The target was a bacterial helix-turn-helix domain protein.

Target sequence: MSSGAKIKSDSNISLGENIKYFRNIREYSQAYMVKELQLRGCNTTKQSYSKYEKDLAHITATEINAIAEILEIQLDKLFLKKRS

Starting antibody Fv, numbered sequentially along each chain: VH: EVKLHQSGAELVNPGASVKISCKAPGYIFTNFLLEWVKQRPGHGLEWIGEIAPEFVVINYNEKFKDKATFTADTSSNTAYMQLSSLTSDDSAVYYCAKTNDNYWGQGTTVTVSS VL: DIELTQSPSSMYASLGERVTITCKASQDLRINLNWFQQKPGKSPKTLIYHTDKLADGVPSRFSGSGSGQDYSLIISSLEFEDMGIYYCLQDRRIPYTFGGGTKLELK

Computed backbone of the complex, before any changes:
């Protein structure tokens, strides 16, 4: 695991929902995201990535930055507030 | 059949602006990136940029960032591209598209007169 | 910017012939190479997205393949309606860029 701090979704912001939304509008599979993250040097697995999209695991800062790069969006779009 | 409907042809003077509309069905508009493409003879196809209206994600081709401005009106399911400071190089056919789903507008011809 | 080089720039082919059009990229595109057809006076039409995925309503005689920097569009058996100009597009990195086009004419 990374020695650095991890970023956690909370009651106001779901990183998982935002990641999933932007992955879907780019029409990428979860497998594609994992492969691209690993090519960028992340230790991401299919299991850990699936948990990220469900808000079941915390995400490293490096992984969040890489996800925004893969999706070609501004980083702040991963931190959009939940809609009720 | 045409799933994206663009505004009609424009004949404009140099230095003016033009605003092209692109109307989509609501189920397309809120869940997709809409892309804008320029086509002129001798220069092929050029990607101008994209907009995802739901969360206002906008990416411009750097070449066009001072030429084109994207907006969207979710209440009318319409995206817009404004072209400013028109010159003869801006004479082209402009398309809006959701390319992966094969939704293309019919194109809008802009002609910049002398 | 990523450059795309299409080959050939134009060609003639007979009905029923297998046609291959290539697109070579200046950088690795992963899956991000798309193919379009444009007939005179019409909007482009998407054939293939993400290298090998067939767009809705596109006949199964069209297929795509490739990886890295080398990609191909294949028409397994040329039909009369396949005349037109074919373009590749990369959507790997902004700005997205098109190939120069391949004009396909029937003999």
């Amino acid at each position: 695991m990374s020695s650095g701090a991890k970023i956690k979704s909370d009651s106001n912001i779901s990183l998982g929902e935002n990641i999933k939304y932007f992955r879907n509008i780019r029409e990428y599979s979860q497998a594609y995201m994992v492969k691209e993250l690993q090519l960028r040097g992340c230790n991401t697995t299919k299991q850990s990535y699936s948990k990220y999209e469900k808000d079941l695991a915390h995400i490293t800062a490096t992984e969040i930055n890489a996800i925004a790069e893969i999706l070609e969006i501004q980083l702040d779009k991963l931190f959009l507030k939940k809609r009720s | 059949e045409v799933k994206l409907h663009q505004s009609g042809a424009e004949l404009v003077n140099p230095g003016a602006s033009v605003k092209i509309s692109c109307k989509a069905p609501g189920y397309i508009f809120t869940n997709f990136l809409l892309e804008w493409v320029k086509q002129r003879p001798g220069h092929g196809l050029e990607w101008i940029g994209e907009i995802a209206p739901e969360f206002v994600v906008i990416n411009y081709n750097e070449k066009f960032k001072d030429k084109a401005t994207f907006t969207a009106d979710t209440s009318s399911n319409t995206a817009y591209m404004q072209l400013s400071s028109l010159t003869s190089d801006d004479s082209a056919v402009y398309y809006c598209a959701k390319t992966n789903d094969n939704y293309w507008g019919q194109g809008t011809t802009v002609t910049v007169s002398s | 910017d990523i450059e795309l080089t299409q080959s050939p720039s134009s060609m003639y082919a007979s009905l029923g012939e297998r046609v291959t059009i290539t697109c070579k990229a200046s950088q690795d595109l992963r899956i991000n190479l798309n193919w379009f057809q444009q007939k005179p006076g019409k909007s482009p039409k998407t054939l293939i997205y993400h290298t090998d995925k067939l767009a809705d309503g596109v006949p199964s005689r069209f297929s795509g393949s490739g990886s890295g920097q080398d990609y191909s569009l294949i028409i397994s058996s040329l039909e009369f309606e396949d005349m037109g100009i074919y373009y590749c597009l990369q959507d790997r990195r902004i700005p997205y860029t098109f190939g120069g086009g391949t004009k396909l004419e029937l003999k």

All structures and effects on binding described here came from computational prediction, not laboratory measurement.

## Trial 1

The heavy F55→L + light R30→K variant was predicted to bind far more weakly than the starting design. Heavy F55 had packed against target Y21, F22, L80 and R83, while light R30 had formed a salt bridge with target E36. The variant could not be placed reliably, so neither edit could be singled out.

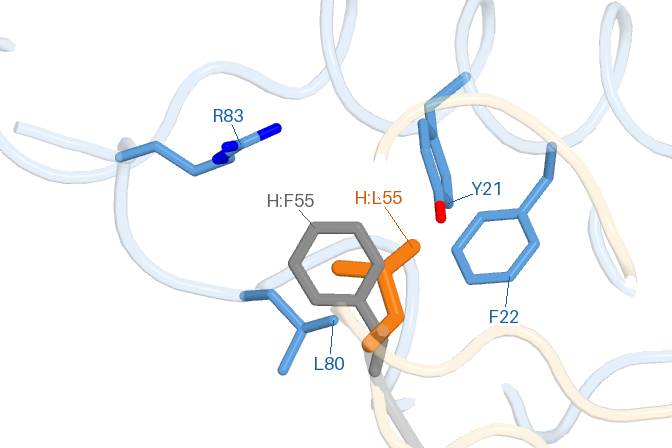
Heavy F55→L is shown with target Y21, F22, L80 and R83, the old side chain gray, the new orange and the target's residues blue. Throughout, dashed lines are the polar contacts of just the one model drawn; the text follows the consensus of the predictions, so the two can differ.

## Trial 2

Carrying heavy N59→K + light R30→Y, the binder was expected to attach less firmly. Heavy K59 kept the hydrogen bond to the target E72 backbone, and light Y30 traded a salt bridge for packing against target Y32, K35 and E36. Heavy E54 lost its salt bridge to target R83, and heavy E50 came near the like-charged target E72. Poorer charge pairing may have outweighed the added packing.

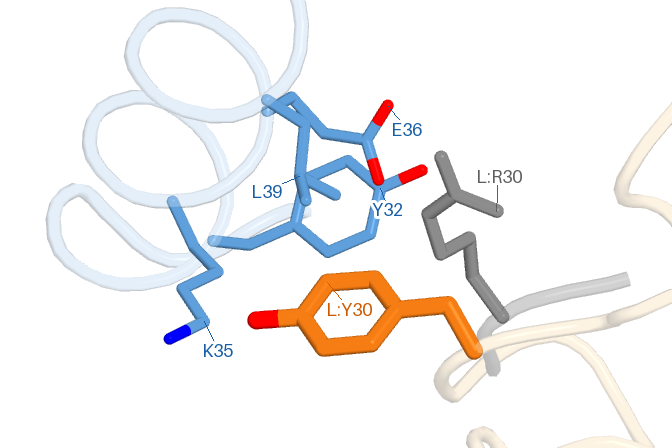
Light R30→Y is shown with target Y32, K35, E36 and L39.

## Trial 3

Incorporating light R30→Y + light R92→Q sharply reduced predicted affinity, leaving no dependable binding geometry. Both arginines had paired with target E36, and light R92 had also hydrogen-bonded to target Y32. Removing both positive charges from beside that glutamate was a plausible cause.

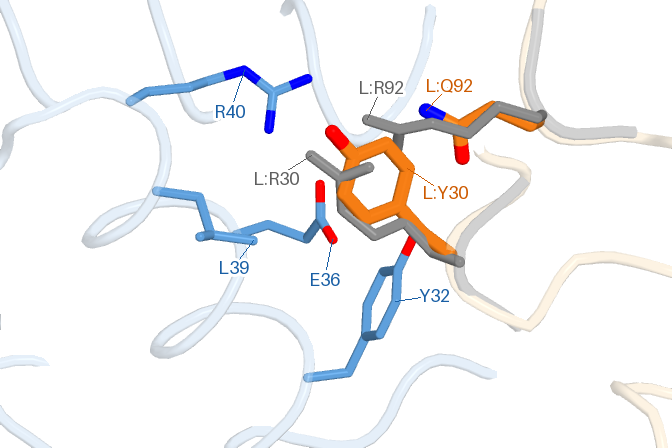
Light R92→Q and R30→Y are shown with target Y32, E36, L39 and R40.

## Trial 4

Against the running best, light Y49→H + light R92→T gave far weaker predicted binding and an uncertain placement. Light Y49, in the framework, had only grazed target E27. Suspicion therefore fell on losing light R92, since a short, neutral threonine could not replace its salt bridge.

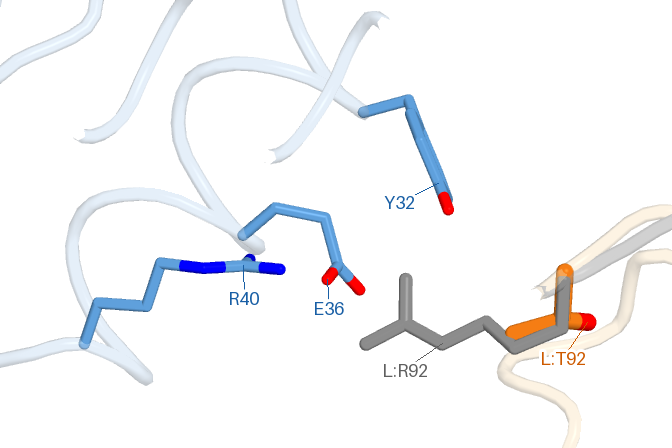
Light R92→T is shown with target Y32, E36 and R40.

## Trial 5

With heavy L33→D + heavy N59→E, the binder was expected to hold far less firmly, and no reliable complex emerged. Heavy L33 had rested against target I25 and R26, and heavy N59 had bonded to the target E72 backbone. The edits risked burying a charge beside isoleucine and setting glutamate against glutamate.

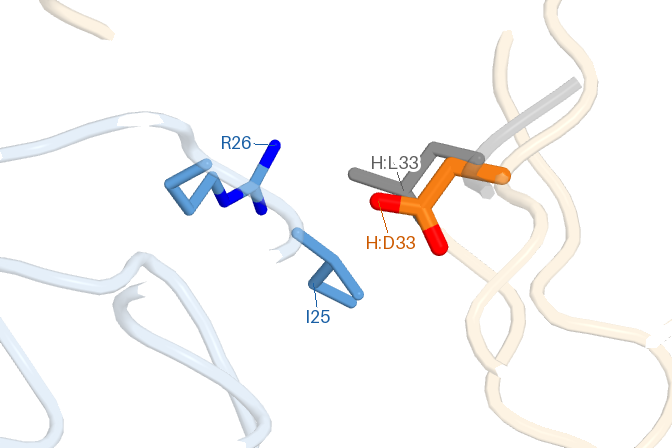
Heavy L33→D is shown with target I25 and R26.

## Trial 6

Introducing heavy F32→I + heavy F55→Y + light T51→S raised predicted affinity, and this design became the running best. Heavy Y55 preserved the aromatic packing against target Y21, F22, L80 and R83 while adding a hydroxyl. Heavy I32 newly brushed target Y21, and light position 51 still made no lasting contact. These small changes did not clearly explain the gain.

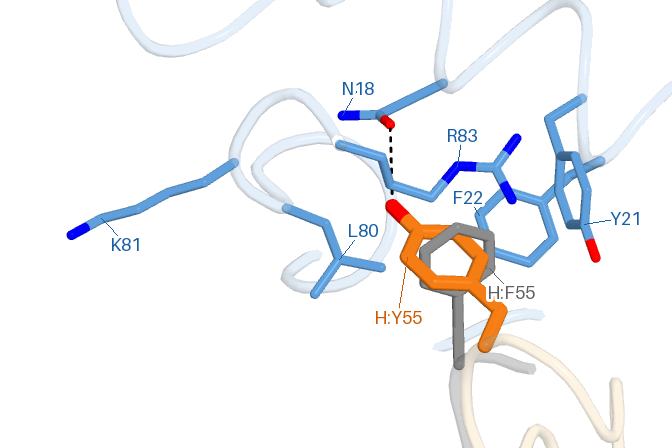
Heavy F55→Y is shown with target N18, Y21, F22, L80, K81 and R83.

## Trial 7

The light R30→N + light I31→V + light N32→D variant was predicted to bind far more weakly than the running best and could not be positioned with confidence. The original residues had supplied a salt bridge to target E36, packing against target Y28 and Y32, and a hydrogen bond to Y28. A smaller, more acidic loop probably suited this aromatic and acidic surface poorly.

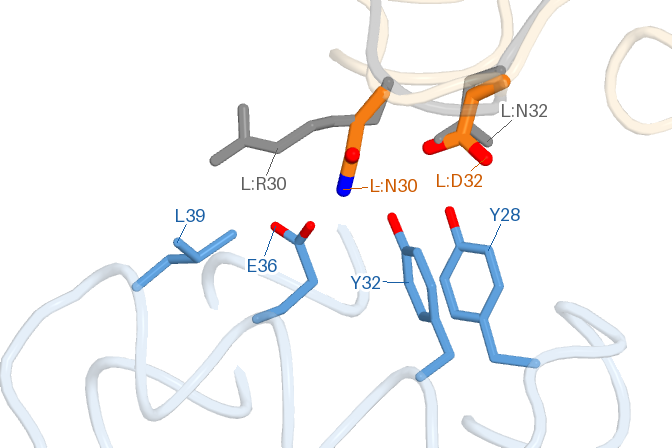
Light R30→N and N32→D are shown with target Y28, Y32, E36 and L39.

## Trial 8

Carrying heavy I32→V + heavy N59→D + heavy N100→Y, the binder attached less firmly in the prediction. Heavy V32 touched the target only lightly, D59 lost the bond to the target E72 backbone, and Y100 packed against target R26 and E27 without the former hydrogen bond to E27. Light R92 also lost its salt bridge. The forfeited polar contacts may have cost more than the new ring supplied.

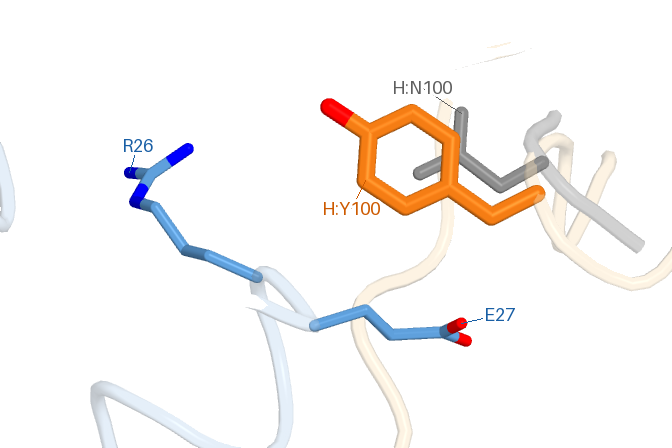
Heavy N100→Y is shown with target R26 and E27.

## Trial 9

Incorporating light R30→L + light N32→M boosted predicted affinity, and both edits were carried forward. Light L30 gave up the salt bridge but packed against target Y32, E36 and L39. Light M32 exchanged a hydrogen bond to target Y28 for packing against Y28 and Y32, the rings that light I31 now left. Nonpolar side chains apparently suited this patch, with light R92 still available to pair with target E36. Heavy Y55 also gained a backbone hydrogen bond with target K77.

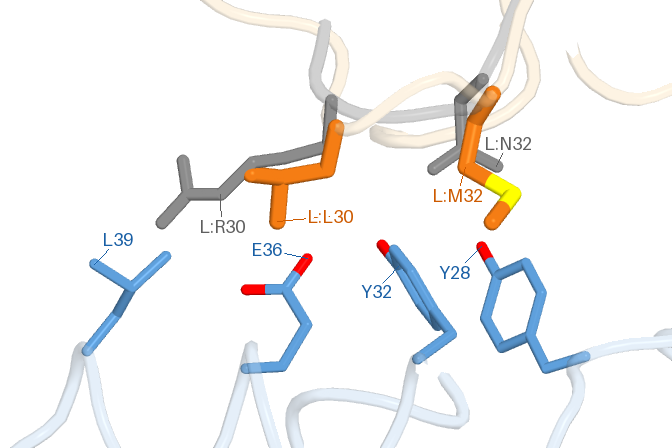
Light R30→L and N32→M are shown with target Y28, Y32, E36 and L39.

## Trial 10

Compared with the running best, heavy T30→V + light L30→G gave far weaker predicted binding. Heavy V30 retained the backbone hydrogen bond to target Y21, but light G30 merely grazed target K35, and light D91 lost its backbone bond to target Y28. Stripping away the leucine's packing was the likelier cause.

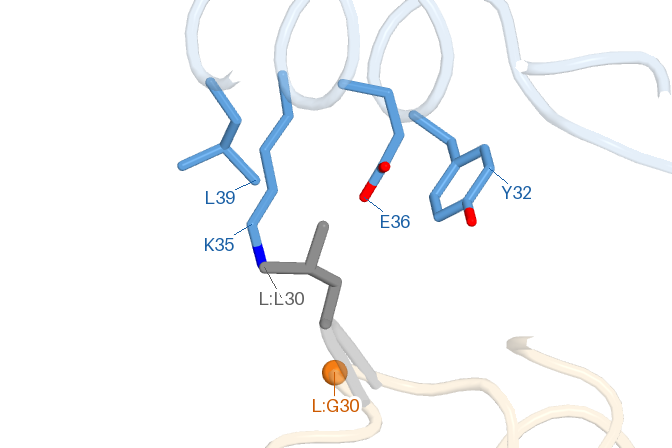
Light L30→G is shown with target Y32, K35, E36 and L39.

## Trial 11

With heavy N100→H + heavy D101→N, the binder was expected to attach about as firmly, so the running best stood. Heavy H100 hydrogen-bonded to target E27 in place of the target R26 backbone, and N101 removed a negative charge near E27. Heavy K98 lost a bond to the target I25 backbone, perhaps offsetting any benefit.

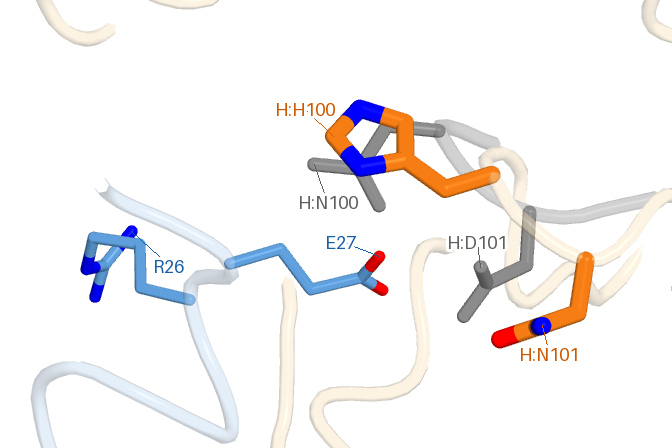
Heavy N100→H and D101→N are shown with target R26 and E27.

## Trial 12

Introducing heavy E50→R + heavy Y55→E + light Y96→Q greatly reduced predicted affinity, and no trustworthy arrangement was found. Heavy E50 and light Y96 had both bonded to target R26, which an incoming arginine would tend to repel. Heavy E55 also put a charge where a ring had met target Y21, F22 and L80. Either change could have been disruptive.

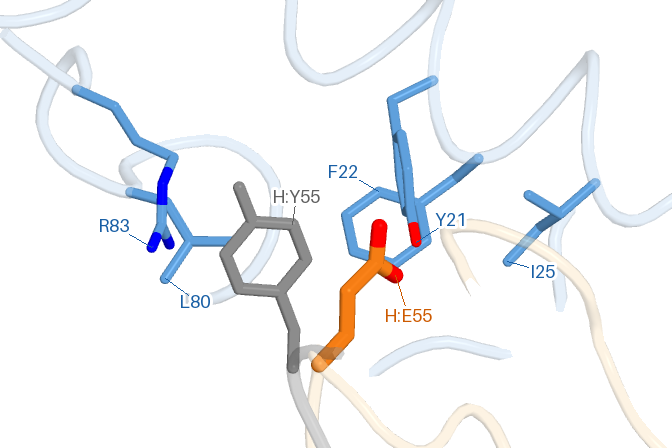
Heavy Y55→E is shown with target Y21, F22, I25, L80 and R83.

## Trial 13

The heavy A52→T + light Y96→L variant was predicted to bind about as well as the running best and was not kept. Heavy T52 packed against target Y21 and I25, where alanine had just reached I25. Light L96 lost the hydrogen bond to target R26, and heavy Y55 its bond to target K77. Gains and losses may have cancelled.

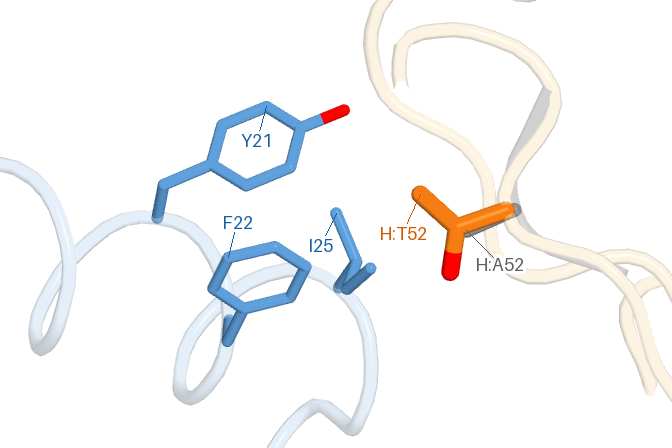
Heavy A52→T is shown with target Y21, F22 and I25.

## Trial 14

Carrying light D91→A + light Y96→L, the binder was expected to attach more firmly, and it became the running best. Light A91 kept the hydrogen bond to target Y28, which ran through the binder's backbone, while L96 again lost contact with target R26. No new contact explained the gain. Shedding a carboxylate may have lowered the cost of displacing water, although neither edit was tested alone.

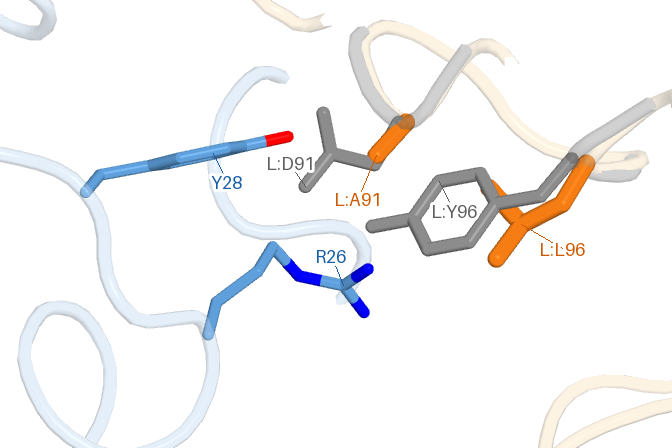
Light D91→A and Y96→L are shown with target R26 and Y28.

## Trial 15

Incorporating heavy A52→T + heavy T99→I + heavy D101→S left predicted affinity essentially unchanged, and none was retained. Heavy T52 packed against target I25, I99 stayed clear of the target, and S101 removed the like charge near target E27. Lost backbone bonds, from heavy Y55 to target K77 and light R92 to target Y28, possibly balanced these changes.

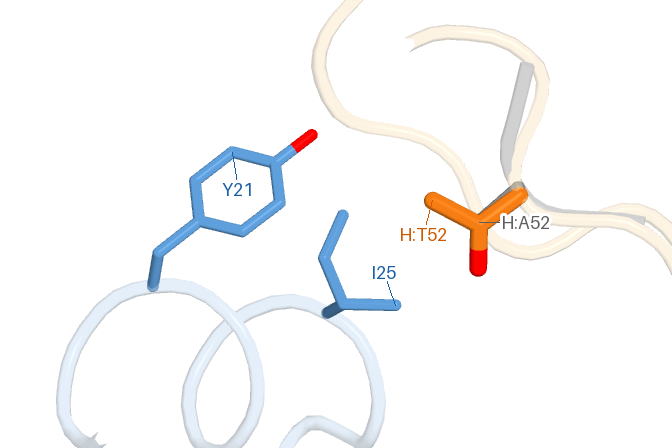
Heavy A52→T is shown with target Y21 and I25.

## Trial 16

Relative to the running best, heavy Y55→Q + light L30→N + light M32→L gave weaker predicted binding. Heavy Q55 lost the packing and hydrogen bond with target R83. Light N30 hydrogen-bonded to target E36 but no longer reached L39, while light L32 preserved the packing against target Y28 and Y32. The two polar replacements seemed the likelier liabilities.

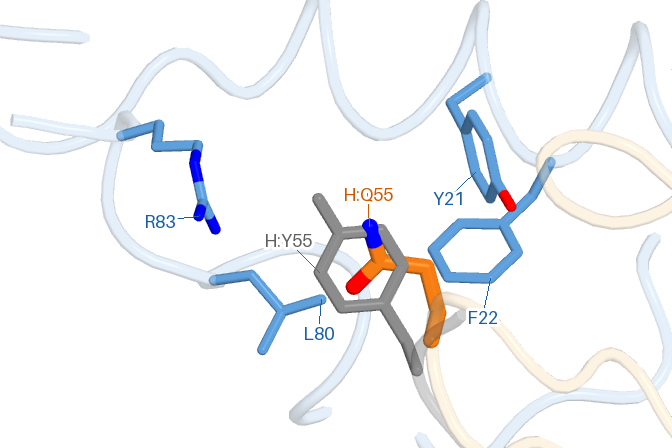
Heavy Y55→Q is shown with target Y21, F22, L80 and R83.

## What the predictions favored

The best design came from trial 14 and was predicted, with a confidently modelled interface, to bind far more tightly than the start. It carried heavy F32→I + F55→Y and light R30→L + N32→M + T51→S + D91→A + Y96→L.

Final sequence: VH: EVKLHQSGAELVNPGASVKISCKAPGYIFTNILLEWVKQRPGHGLEWIGEIAPEYVVINYNEKFKDKATFTADTSSNTAYMQLSSLTSDDSAVYYCAKTNDNYWGQGTTVTVSS VL: DIELTQSPSSMYASLGERVTITCKASQDLLIMLNWFQQKPGKSPKTLIYHSDKLADGVPSRFSGSGSGQDYSLIISSLEFEDMGIYYCLQARRIPLTFGGGTKLELK

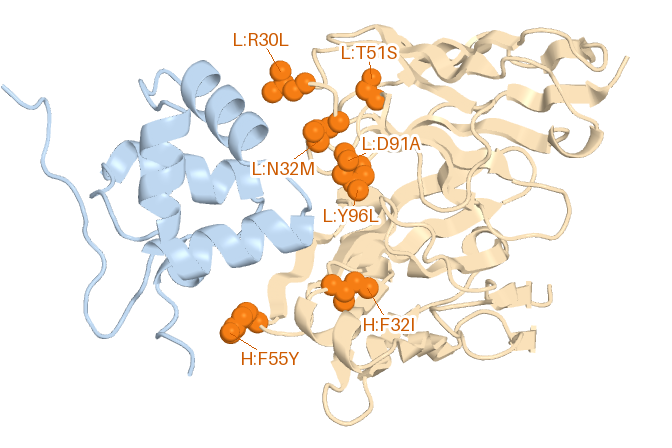
The final complex is shown with the target pale blue, the binder pale orange and side chains that differ from the start as orange spheres.

Because edits always came in groups, individual preferences remained inferences. The predictions favored nonpolar packing on two target patches: an aromatic ring at heavy 55 against Y21, F22, L80 and R83, and leucine at light 30 with methionine at light 32 against Y28, Y32 and L39. They also favored keeping heavy L33 against target I25, acidic heavy E50 opposite target R26, basic light R92 opposite target E36, and heavy N59 bonded to the target E72 backbone. Alanine sufficed at light 91, where the backbone made the contact.

The changes to avoid, on these predictions, were losing the ring at heavy 55, placing glycine or asparagine at light 30, removing the charge of light R92 or reversing that of heavy E50, and introducing acids at heavy 33, 55 or 59 or at light 32.